# Fitting a nanobody to a polar helical surface

A surface rich in charged and amide side chains is comfortable in water, and a binder must make up for the water it displaces. That is the problem at this site on a DUF4259 domain-containing protein from Acaryochloris, where helices and loops mix acidic and other polar residues with a few nonpolar ones.

Target sequence: MGAWGYGNFENDDAMDWVADLEGYSDDGMIIDTLNTIIDQADDYPEAPECSGAVVAAEAVAALLGEPHEDCPDEIDAWVEERTSPSATLVAKARQAVEVIMSNSELKDLWQESEDFEAWQSSLEDLLTRLPY

Starting nanobody (VHH): QVQLQESGGGLVQAGGSLRLSCAASGTILKFNPTGWYRQAPGKEREFVATITIVGRTNYADSVKGRFTISRDNAKNTVYLQMNSLKPEDTAVYYCAVEIVSKDDDEPVTLYWGQGTQVTVSS

Computed backbone of the complex, before any changes:
């Protein structure tokens, strides 16, 4: 995978997702991205889709007023003119992140590295920013 | 359609223990948050415990330290171990799974089992 760190935005798939979000006027891209993971939970979600879904979940946290400190300006700008996310969208983001952490190609790739615990911690931090 | 089957209820003396089970088909309990709730006669259904997809647990204050929720993903089953039971624990116990619809406009829905009776005699 094209990654330069364990952070949620430190990979090519994440930044491609961010670039694509700029073309959307609603949260449809976020919804579709999260649904892809949820629908494939038992089918071993692939790393590119997982990386995009992590960024989609970060966008939901940003909509709640809890952006990651490294959140790209593009997401901050997209969020600036929007209302709080629905409870359903927040639950969807949480579910997708937890699936990625439990059963995914992305988890297994990071599990082989010395950065696995740091990667896990980045997603656990995200979950603290997605309240029930 | 989501189908949950509780078992393990019964009559037990105060101070005793019971283990409830909630079984479902497929992998629904592996990939969705699941919880236990209870309803005593004449009272509203109340939260008891939850377990997340990654295994984090949360408990009502009234049961902390006495009850333990757990999951066996291979069996697609969630358990509630109830120790140090008190007469006030008498209730019908329900398991529920939280299903988030694909459509953002739809509310988050709890799907319930049929319930299992727990009776704690003094």
């Amino acid at each position: 995978m094209g990654a330069w760190g364990y952070g949620n935005f430190e990979n090519d798939d994440a930044m491609d997702w961010v670039a694509d979000l700029e073309g959307y006027s609603d949260d449809g891209m976020i919804i579709d991205t999260l649904n892809t993971i949820i629908d494939q939970a038992d089918d071993y979600p692939e790393a590119p889709e997982c990386s995009g879904a992590v960024v989609a979940a970060e966008a939901v946290a940003a909509l709640l007023g809890e952006p990651h400190e490294d959140c790209p300006d593009e997401i901050d700008a997209w969020v600036e003119e929007r209302t709080s996310p629905s409870a359903t969208l927040v639950a969807k983001a949480r579910q997708a992140v937890e699936v990625i952490m439990s059963n995914s190609e992305l988890k297994d790739l990071w599990q082989e590295s010395e950065d696995f615990e740091a990667w896990q911690s980045s997603l656990e931090d995200l979950l603290t920013r997605l309240p029930y | 359609q989501v189908q949950l089957q509780e078992s393990g209820g019964g009559l037990v003396q105060a101070g005793g223990s019971l283990r409830l089970s909630c079984a479902a088909s497929g992998t629904i309990l592996k990939f969705n948050p699941t919880g236990w709730y209870r309803q005593a006669p004449g009272k509203e259904r109340e939260f008891v415990a939850t377990i997340t997809i990654v295994g984090r647990t949360n408990y009502a204050d009234s049961v902390k330290g006495r009850f333990t929720i757990s999951r066996d993903n291979a069996k697609n089953t969630v358990y509630l171990q109830m120790n140090s039971l008190k007469p006030e624990d008498t209730a019908v116990y329900y398991c529920a799974v939280e299903i988030v619809s694909k459509d953002d406009d739809e509310p988050v829905t709890l799907y319930w089992g049929q319930g299992t009776q727990v009776t704690v005699s003094s």

Residues are numbered sequentially along each chain, not by an antibody scheme, and the nanobody's binding loops are CDR1, CDR2 and CDR3. Every structure and outcome here is computed, and none is measured. Each trial makes a mutation in the working design, the best so far, and is compared with it.

## CDR1 and CDR2 along the target helix

Trial 1 makes F31L in CDR1. The binder's F31 rests against target A41, D42 and N103, and its backbone hydrogen-bonds to target Q95. The mutation is predicted to weaken binding, so F31 stays. No reliable pose emerges for the variant, but one possibility is that leucine cannot cover the surface that a flat ring does.

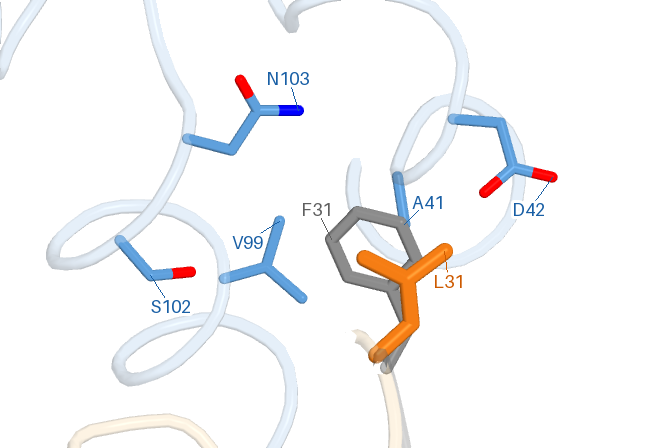
F31L near target A41, D42, V99, S102 and N103, with the old side chain in gray, the new one in orange and target residues in blue. These views use one predicted model apiece and draw its polar contacts as dashes; the text goes by what most predictions agree on, which may be fewer bonds.

Trial 2 makes V54I in CDR2, where valine touches target E98. Predicted affinity rises, and I54 joins the working design. Isoleucine keeps the E98 contact and also reaches target M101. Its extra carbon probably buries more nonpolar surface while preserving valine's branching close to the backbone.

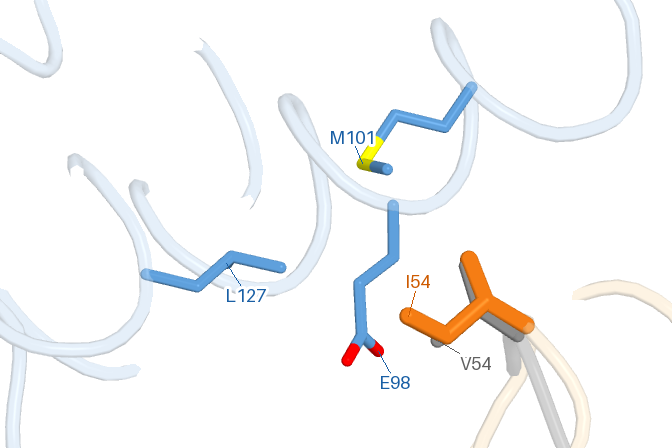
V54I with target E98, M101 and L127.

Next door, the binder's I53 lies against target Q95 and E98, whose polar tips sit on hydrocarbon stems. Trial 3 makes I53M. Computed binding goes down sharply, and I53 is kept. The variant cannot be placed on the target with confidence. A long, flexible methionine may fit those stems less well than a compact isoleucine.

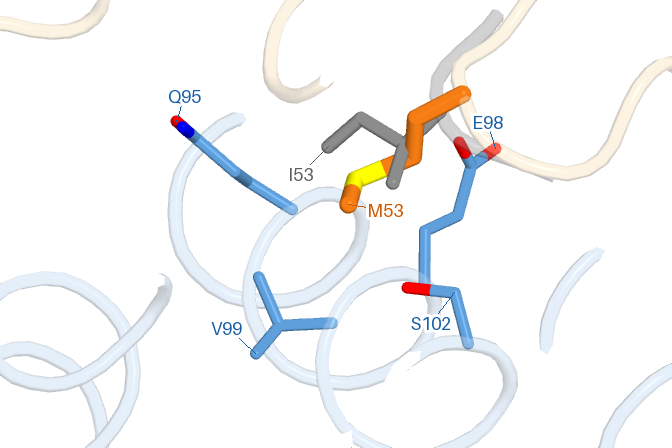
I53M with target Q95, E98, V99 and S102.

Trial 4, I54R, puts a positive charge in place of the isoleucine that touches target E98 and M101. The modelled interaction gets much weaker, so I54 remains. There is no dependable pose to interpret, but a nearby glutamate is evidently not enough to favor arginine.

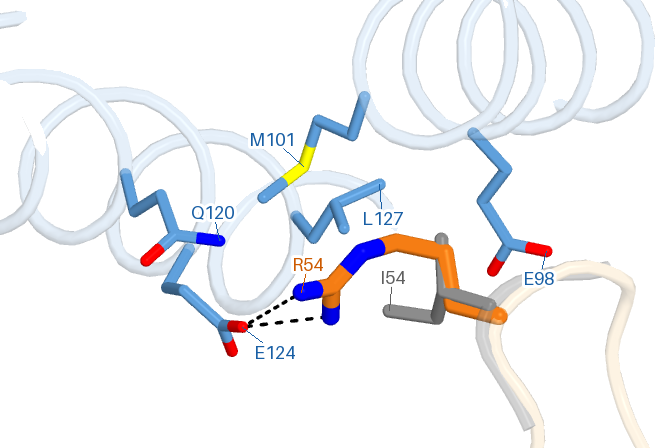
I54R with target E98, M101, Q120, E124 and L127.

In trial 5, I53L exchanges the isoleucine against target Q95 and E98 for its isomer. This is predicted to be very harmful and is not adopted. The binding geometry is again uncertain. Since leucine has the same size and similar hydrophobicity, the location of the branch probably matters.

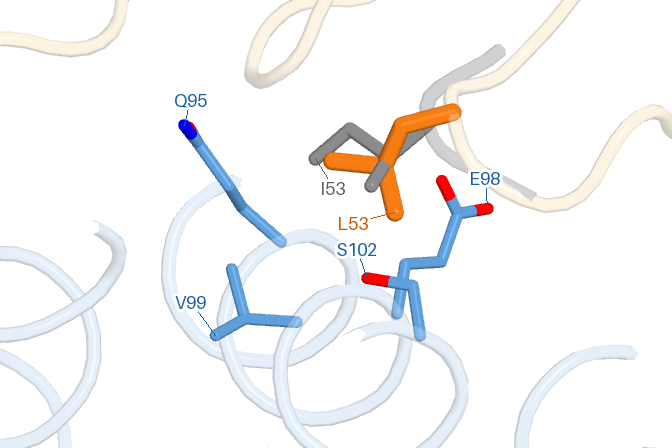
I53L with target Q95, E98, V99 and S102.

Trial 6 makes F31W, enlarging the ring that meets target A41, D42 and N103. It is predicted to strengthen binding, and W31 is carried forward. Tryptophan still touches A41 and N103, extends to target V99 and S102, and hydrogen-bonds to D42 while keeping the backbone bond to Q95. The broader ring and its NH group appear to outweigh a loss in CDR3, where binder D104 gives up hydrogen bonds to target S86 and the backbone of L89.

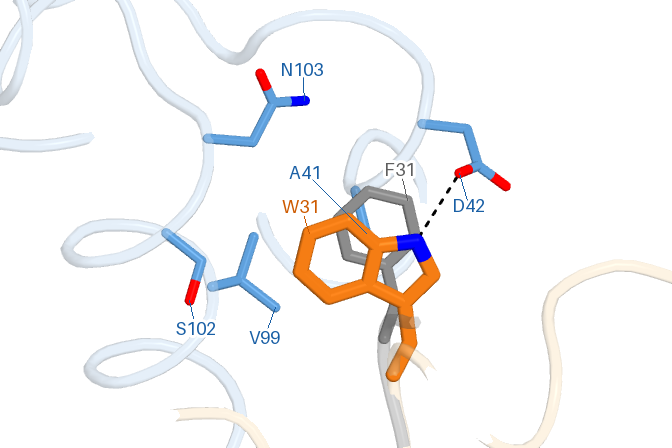
F31W with target A41, D42, V99, S102 and N103.

Trial 7, I53H, offers a polar ring where isoleucine contacts target Q95 and E98. Predicted affinity falls steeply, and the working design keeps I53. As with methionine and leucine, no trustworthy pose results. Together these variants suggest a need for isoleucine's particular shape, whether for the contact itself or for the conformation of the loop.

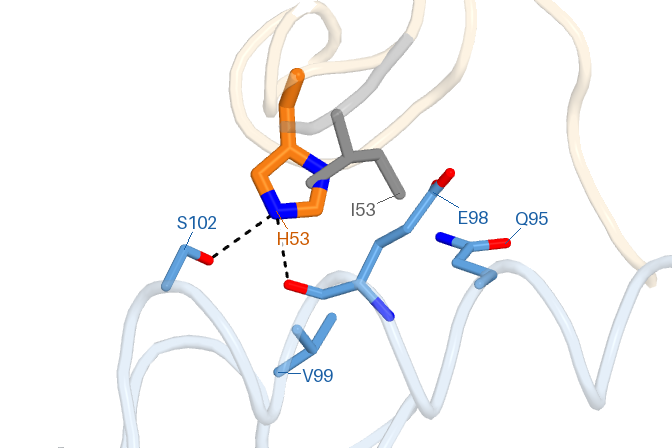
I53H with target Q95, E98, V99 and S102.

Trial 8 makes W31Y, replacing the tryptophan that spans target A41, V99, S102 and N103 and hydrogen-bonds to D42. Computed binding goes far down, so W31 stays. Tyrosine touches A41 and D42, keeps the backbone bond to Q95, and hydrogen-bonds to N103 and the backbone of A41. It misses V99 and S102, however, and its new bonds apparently cannot replace that coverage and the bond to D42.

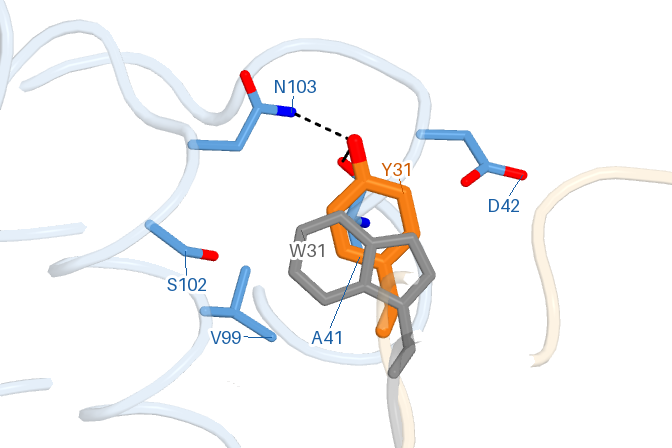
W31Y with target A41, D42, V99, S102 and N103.

The neighboring binder residue, N32, hydrogen-bonds to target Q95, and trial 9 shortens it with N32S. The modelled interaction gets weaker, and N32 is retained. Serine makes no consistent contact with the target, probably because its hydroxyl cannot reach as far as the asparagine amide.

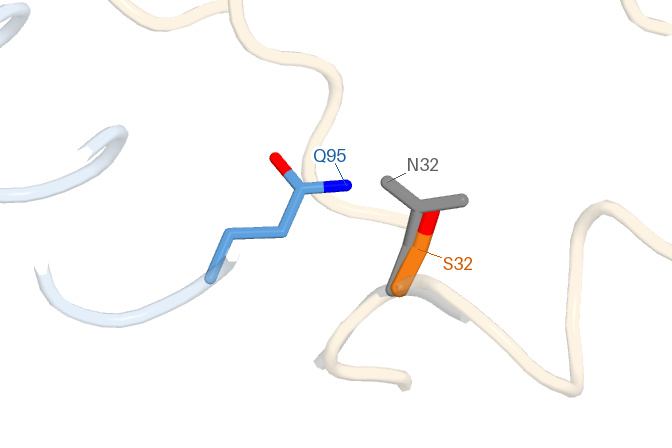
N32S with target Q95.

Trial 10, I54W, places a large aromatic group where isoleucine meets target E98 and M101. The mutation is predicted to weaken binding greatly and is dropped. Tryptophan keeps those contacts and adds target E124. Elsewhere, binder I53 gains a backbone hydrogen bond to E98 and binder D104 bonds to target S86, while binder K102 loses its backbone bond to target N35. Such scattered changes suggest that the bulky ring shifts how the nanobody sits.

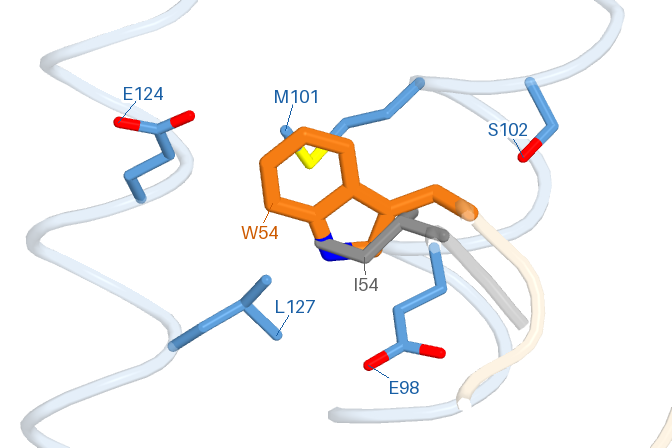
I54W with target E98, M101, S102, E124 and L127.

## Acidic residues facing CDR3 and CDR2

Trial 11 makes K102R in CDR3. In the working design, this lysine forms a salt bridge with target D39 and a backbone hydrogen bond to target N35. Computed binding goes up, and R102 is adopted. Arginine preserves both interactions, lies against N35 and makes a backbone bond to target K92. Its broad, flat charged group probably adds contact while still pairing with the aspartate.

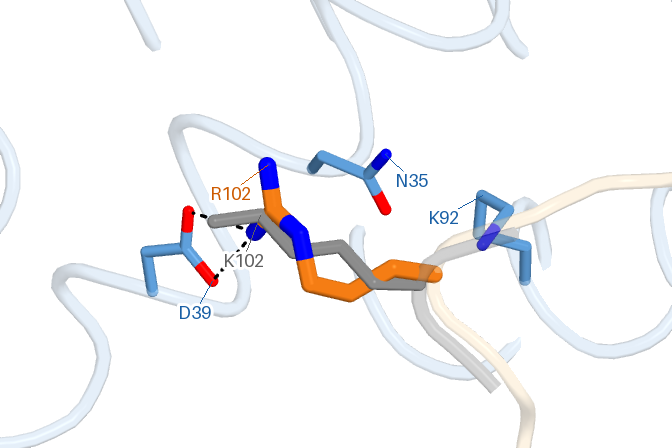
K102R with target N35, D39 and K92.

Trial 12 repeats I54R with R102 now present, again replacing the isoleucine against target E98 and M101. Predicted affinity falls a long way, and I54 stays. This time there is a pose: arginine touches both residues, makes a backbone hydrogen bond to E98 and forms a salt bridge with target E124. The cost of confining and partly desolvating a long charged chain may exceed what that bridge returns.

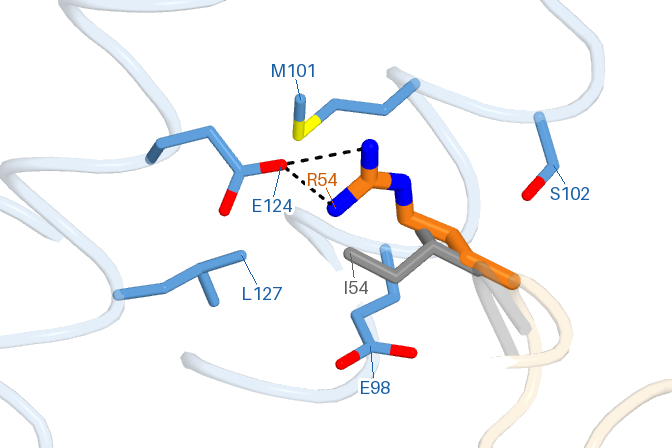
I54R with target E98, M101, S102, E124 and L127.

Trial 13, I54H, brings a small polar ring to the same contact with target E98 and M101. It is predicted to be strongly harmful and is set aside. Histidine touches both residues, and binder I53 gains a backbone hydrogen bond to E98, so the contacts alone do not explain the loss.

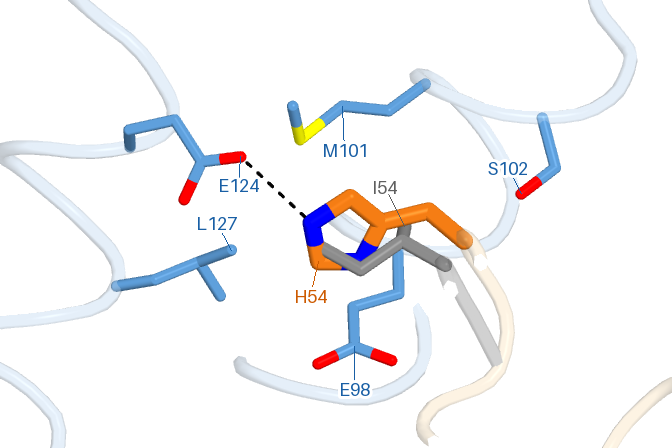
I54H with target E98, M101, S102, E124 and L127.

## Around the edges of the interface

Trial 14 makes P107D in CDR3, where proline only grazes target T88. Computed binding goes down, leaving P107 in place. Aspartate has equally little contact with T88, which offers no explanation. Proline may help hold the loop's shape, or added negative charge may be unwelcome near an acidic target.

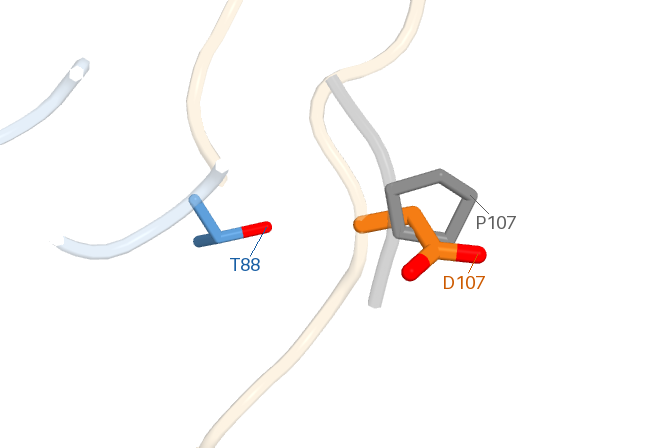
P107D with target T88.

In CDR1, the binder's T27 sits against target D42 and hydrogen-bonds to it. Trial 15 makes T27Y. Predicted affinity falls, and T27 is kept. Tyrosine finds no lasting target contact. Although both side chains carry a hydroxyl, tyrosine's probably lies too far from the backbone to serve the same partner.

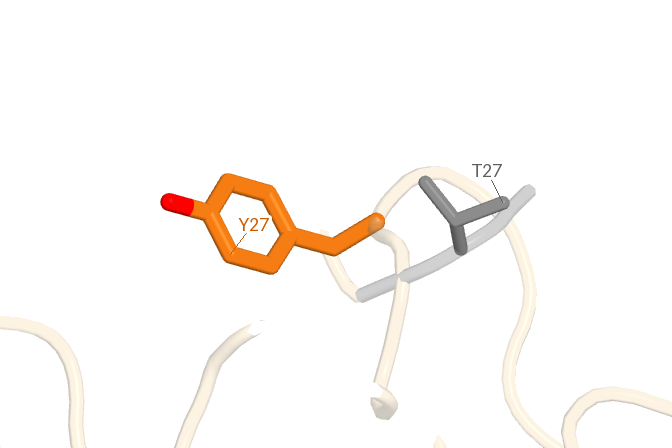
T27Y with the old binder laid onto the new pose and no target residue close enough to be drawn.

Trial 16, I54F, tests a nonpolar ring in place of the CDR2 isoleucine touching target E98 and M101. The modelled interaction gets far weaker, and I54 remains. Phenylalanine keeps those contacts, and both it and binder I53 make backbone bonds to E98, but binder R56 loses its salt bridge to target E124. Alongside arginine, histidine and tryptophan, this result suggests that the position favors a compact aliphatic shape, with hydrophobicity alone being insufficient.

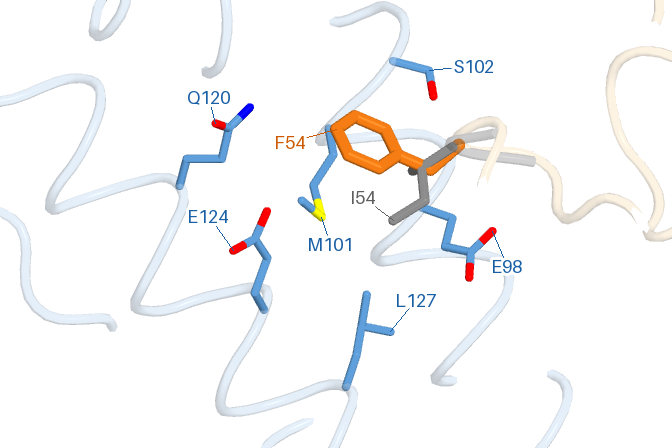
I54F with target E98, M101, S102, Q120, E124 and L127.

## CDR3 beside target N35 and K92

Trial 17, R102E, reverses the charge of the arginine that pairs with target D39, touches N35 and makes backbone bonds to N35 and K92. The mutation is predicted to weaken binding, so R102 stays. The backbone bonds survive, but glutamate loses the salt bridge and the packing against N35, and brings negative charge near D39. With lysine and arginine both able to form the bridge, charge is the likely cause.

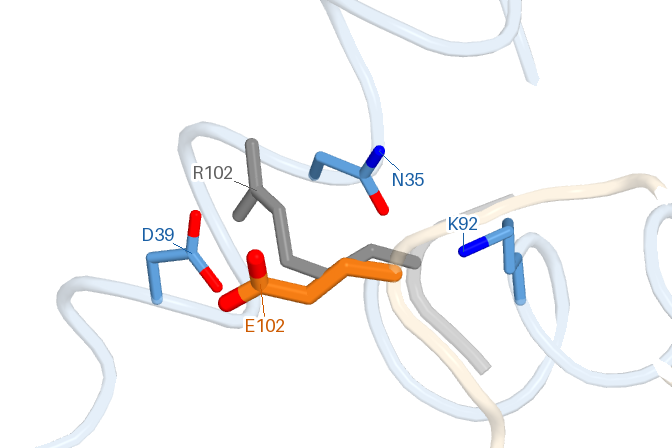
R102E with target N35, D39 and K92.

Trial 18 makes S101G, removing the side chain of a binder residue whose backbone hydrogen-bonds to target K92. This is predicted to be helpful, and G101 enters the working design. The backbone bond persists, while binder D104 trades its contact with target I31 for one with S86 and binder V108 leaves target T88. These exchanges do not clearly explain the gain, though glycine may let the loop settle with less strain.

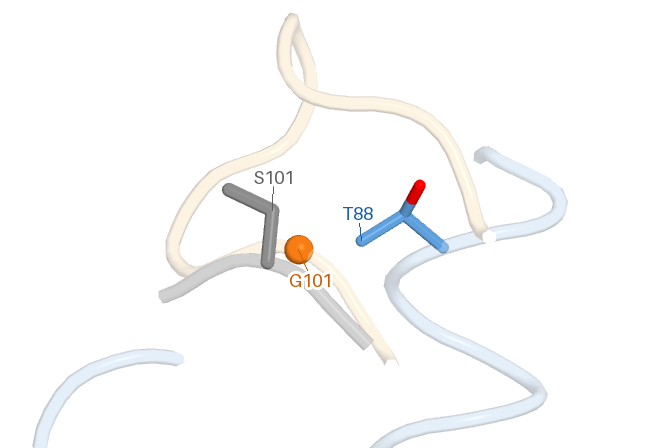
S101G with target T88.

## The interface as a whole

The best design overall carries F31W/V54I/S101G/K102R, and its predicted binding is much stronger than that of the starting nanobody, with a confidently modelled interface.

Final sequence: QVQLQESGGGLVQAGGSLRLSCAASGTILKWNPTGWYRQAPGKEREFVATITIIGRTNYADSVKGRFTISRDNAKNTVYLQMNSLKPEDTAVYYCAVEIVGRDDDEPVTLYWGQGTQVTVSS

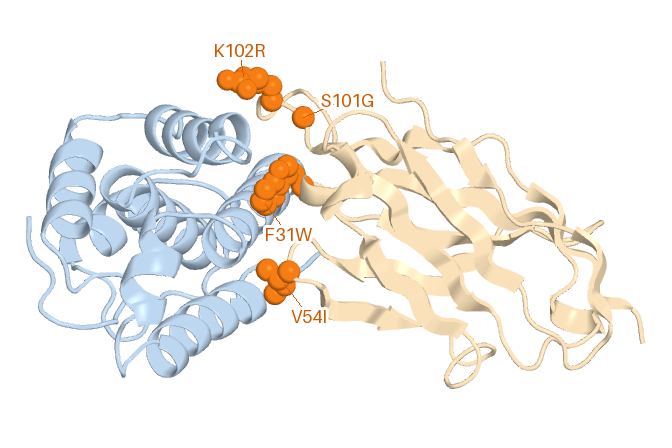
The whole final complex, with the target in pale blue, the binder in pale orange and side chains that differ from the start as orange spheres.

In CDR1, the predictions favor tryptophan at binder position 31, where a broad ring covers target A41, V99, S102 and N103 and donates a hydrogen bond to D42. They also favor polar side chains of suitable reach nearby: binder T27 for target D42, and binder N32 for target Q95.

In CDR2, they favor isoleucine at both 53 and 54, against target Q95, E98 and M101. In CDR3, they favor a positive charge at 102, preferably arginine, facing target D39, along with glycine at 101 and proline at 107. The modelled interface also includes binder R56 with target E124, binder V100 with target A91 and K92, and the backbone of binder E106 with target T88. Binder D104 bonds to target S86 but lies near the like charge of target D27. No trial tests substitutions at 56, 100, 104 or 106.

The predictions argue against smaller side chains at binder position 31, serine at 32, tyrosine at 27, even conservative replacements at 53, rings or arginine at 54, and acidic residues at 102 or 107. On this polar surface, they favor getting side-chain shape to fit first, since an added hydrogen bond or salt bridge does not appear to make up for a poor fit.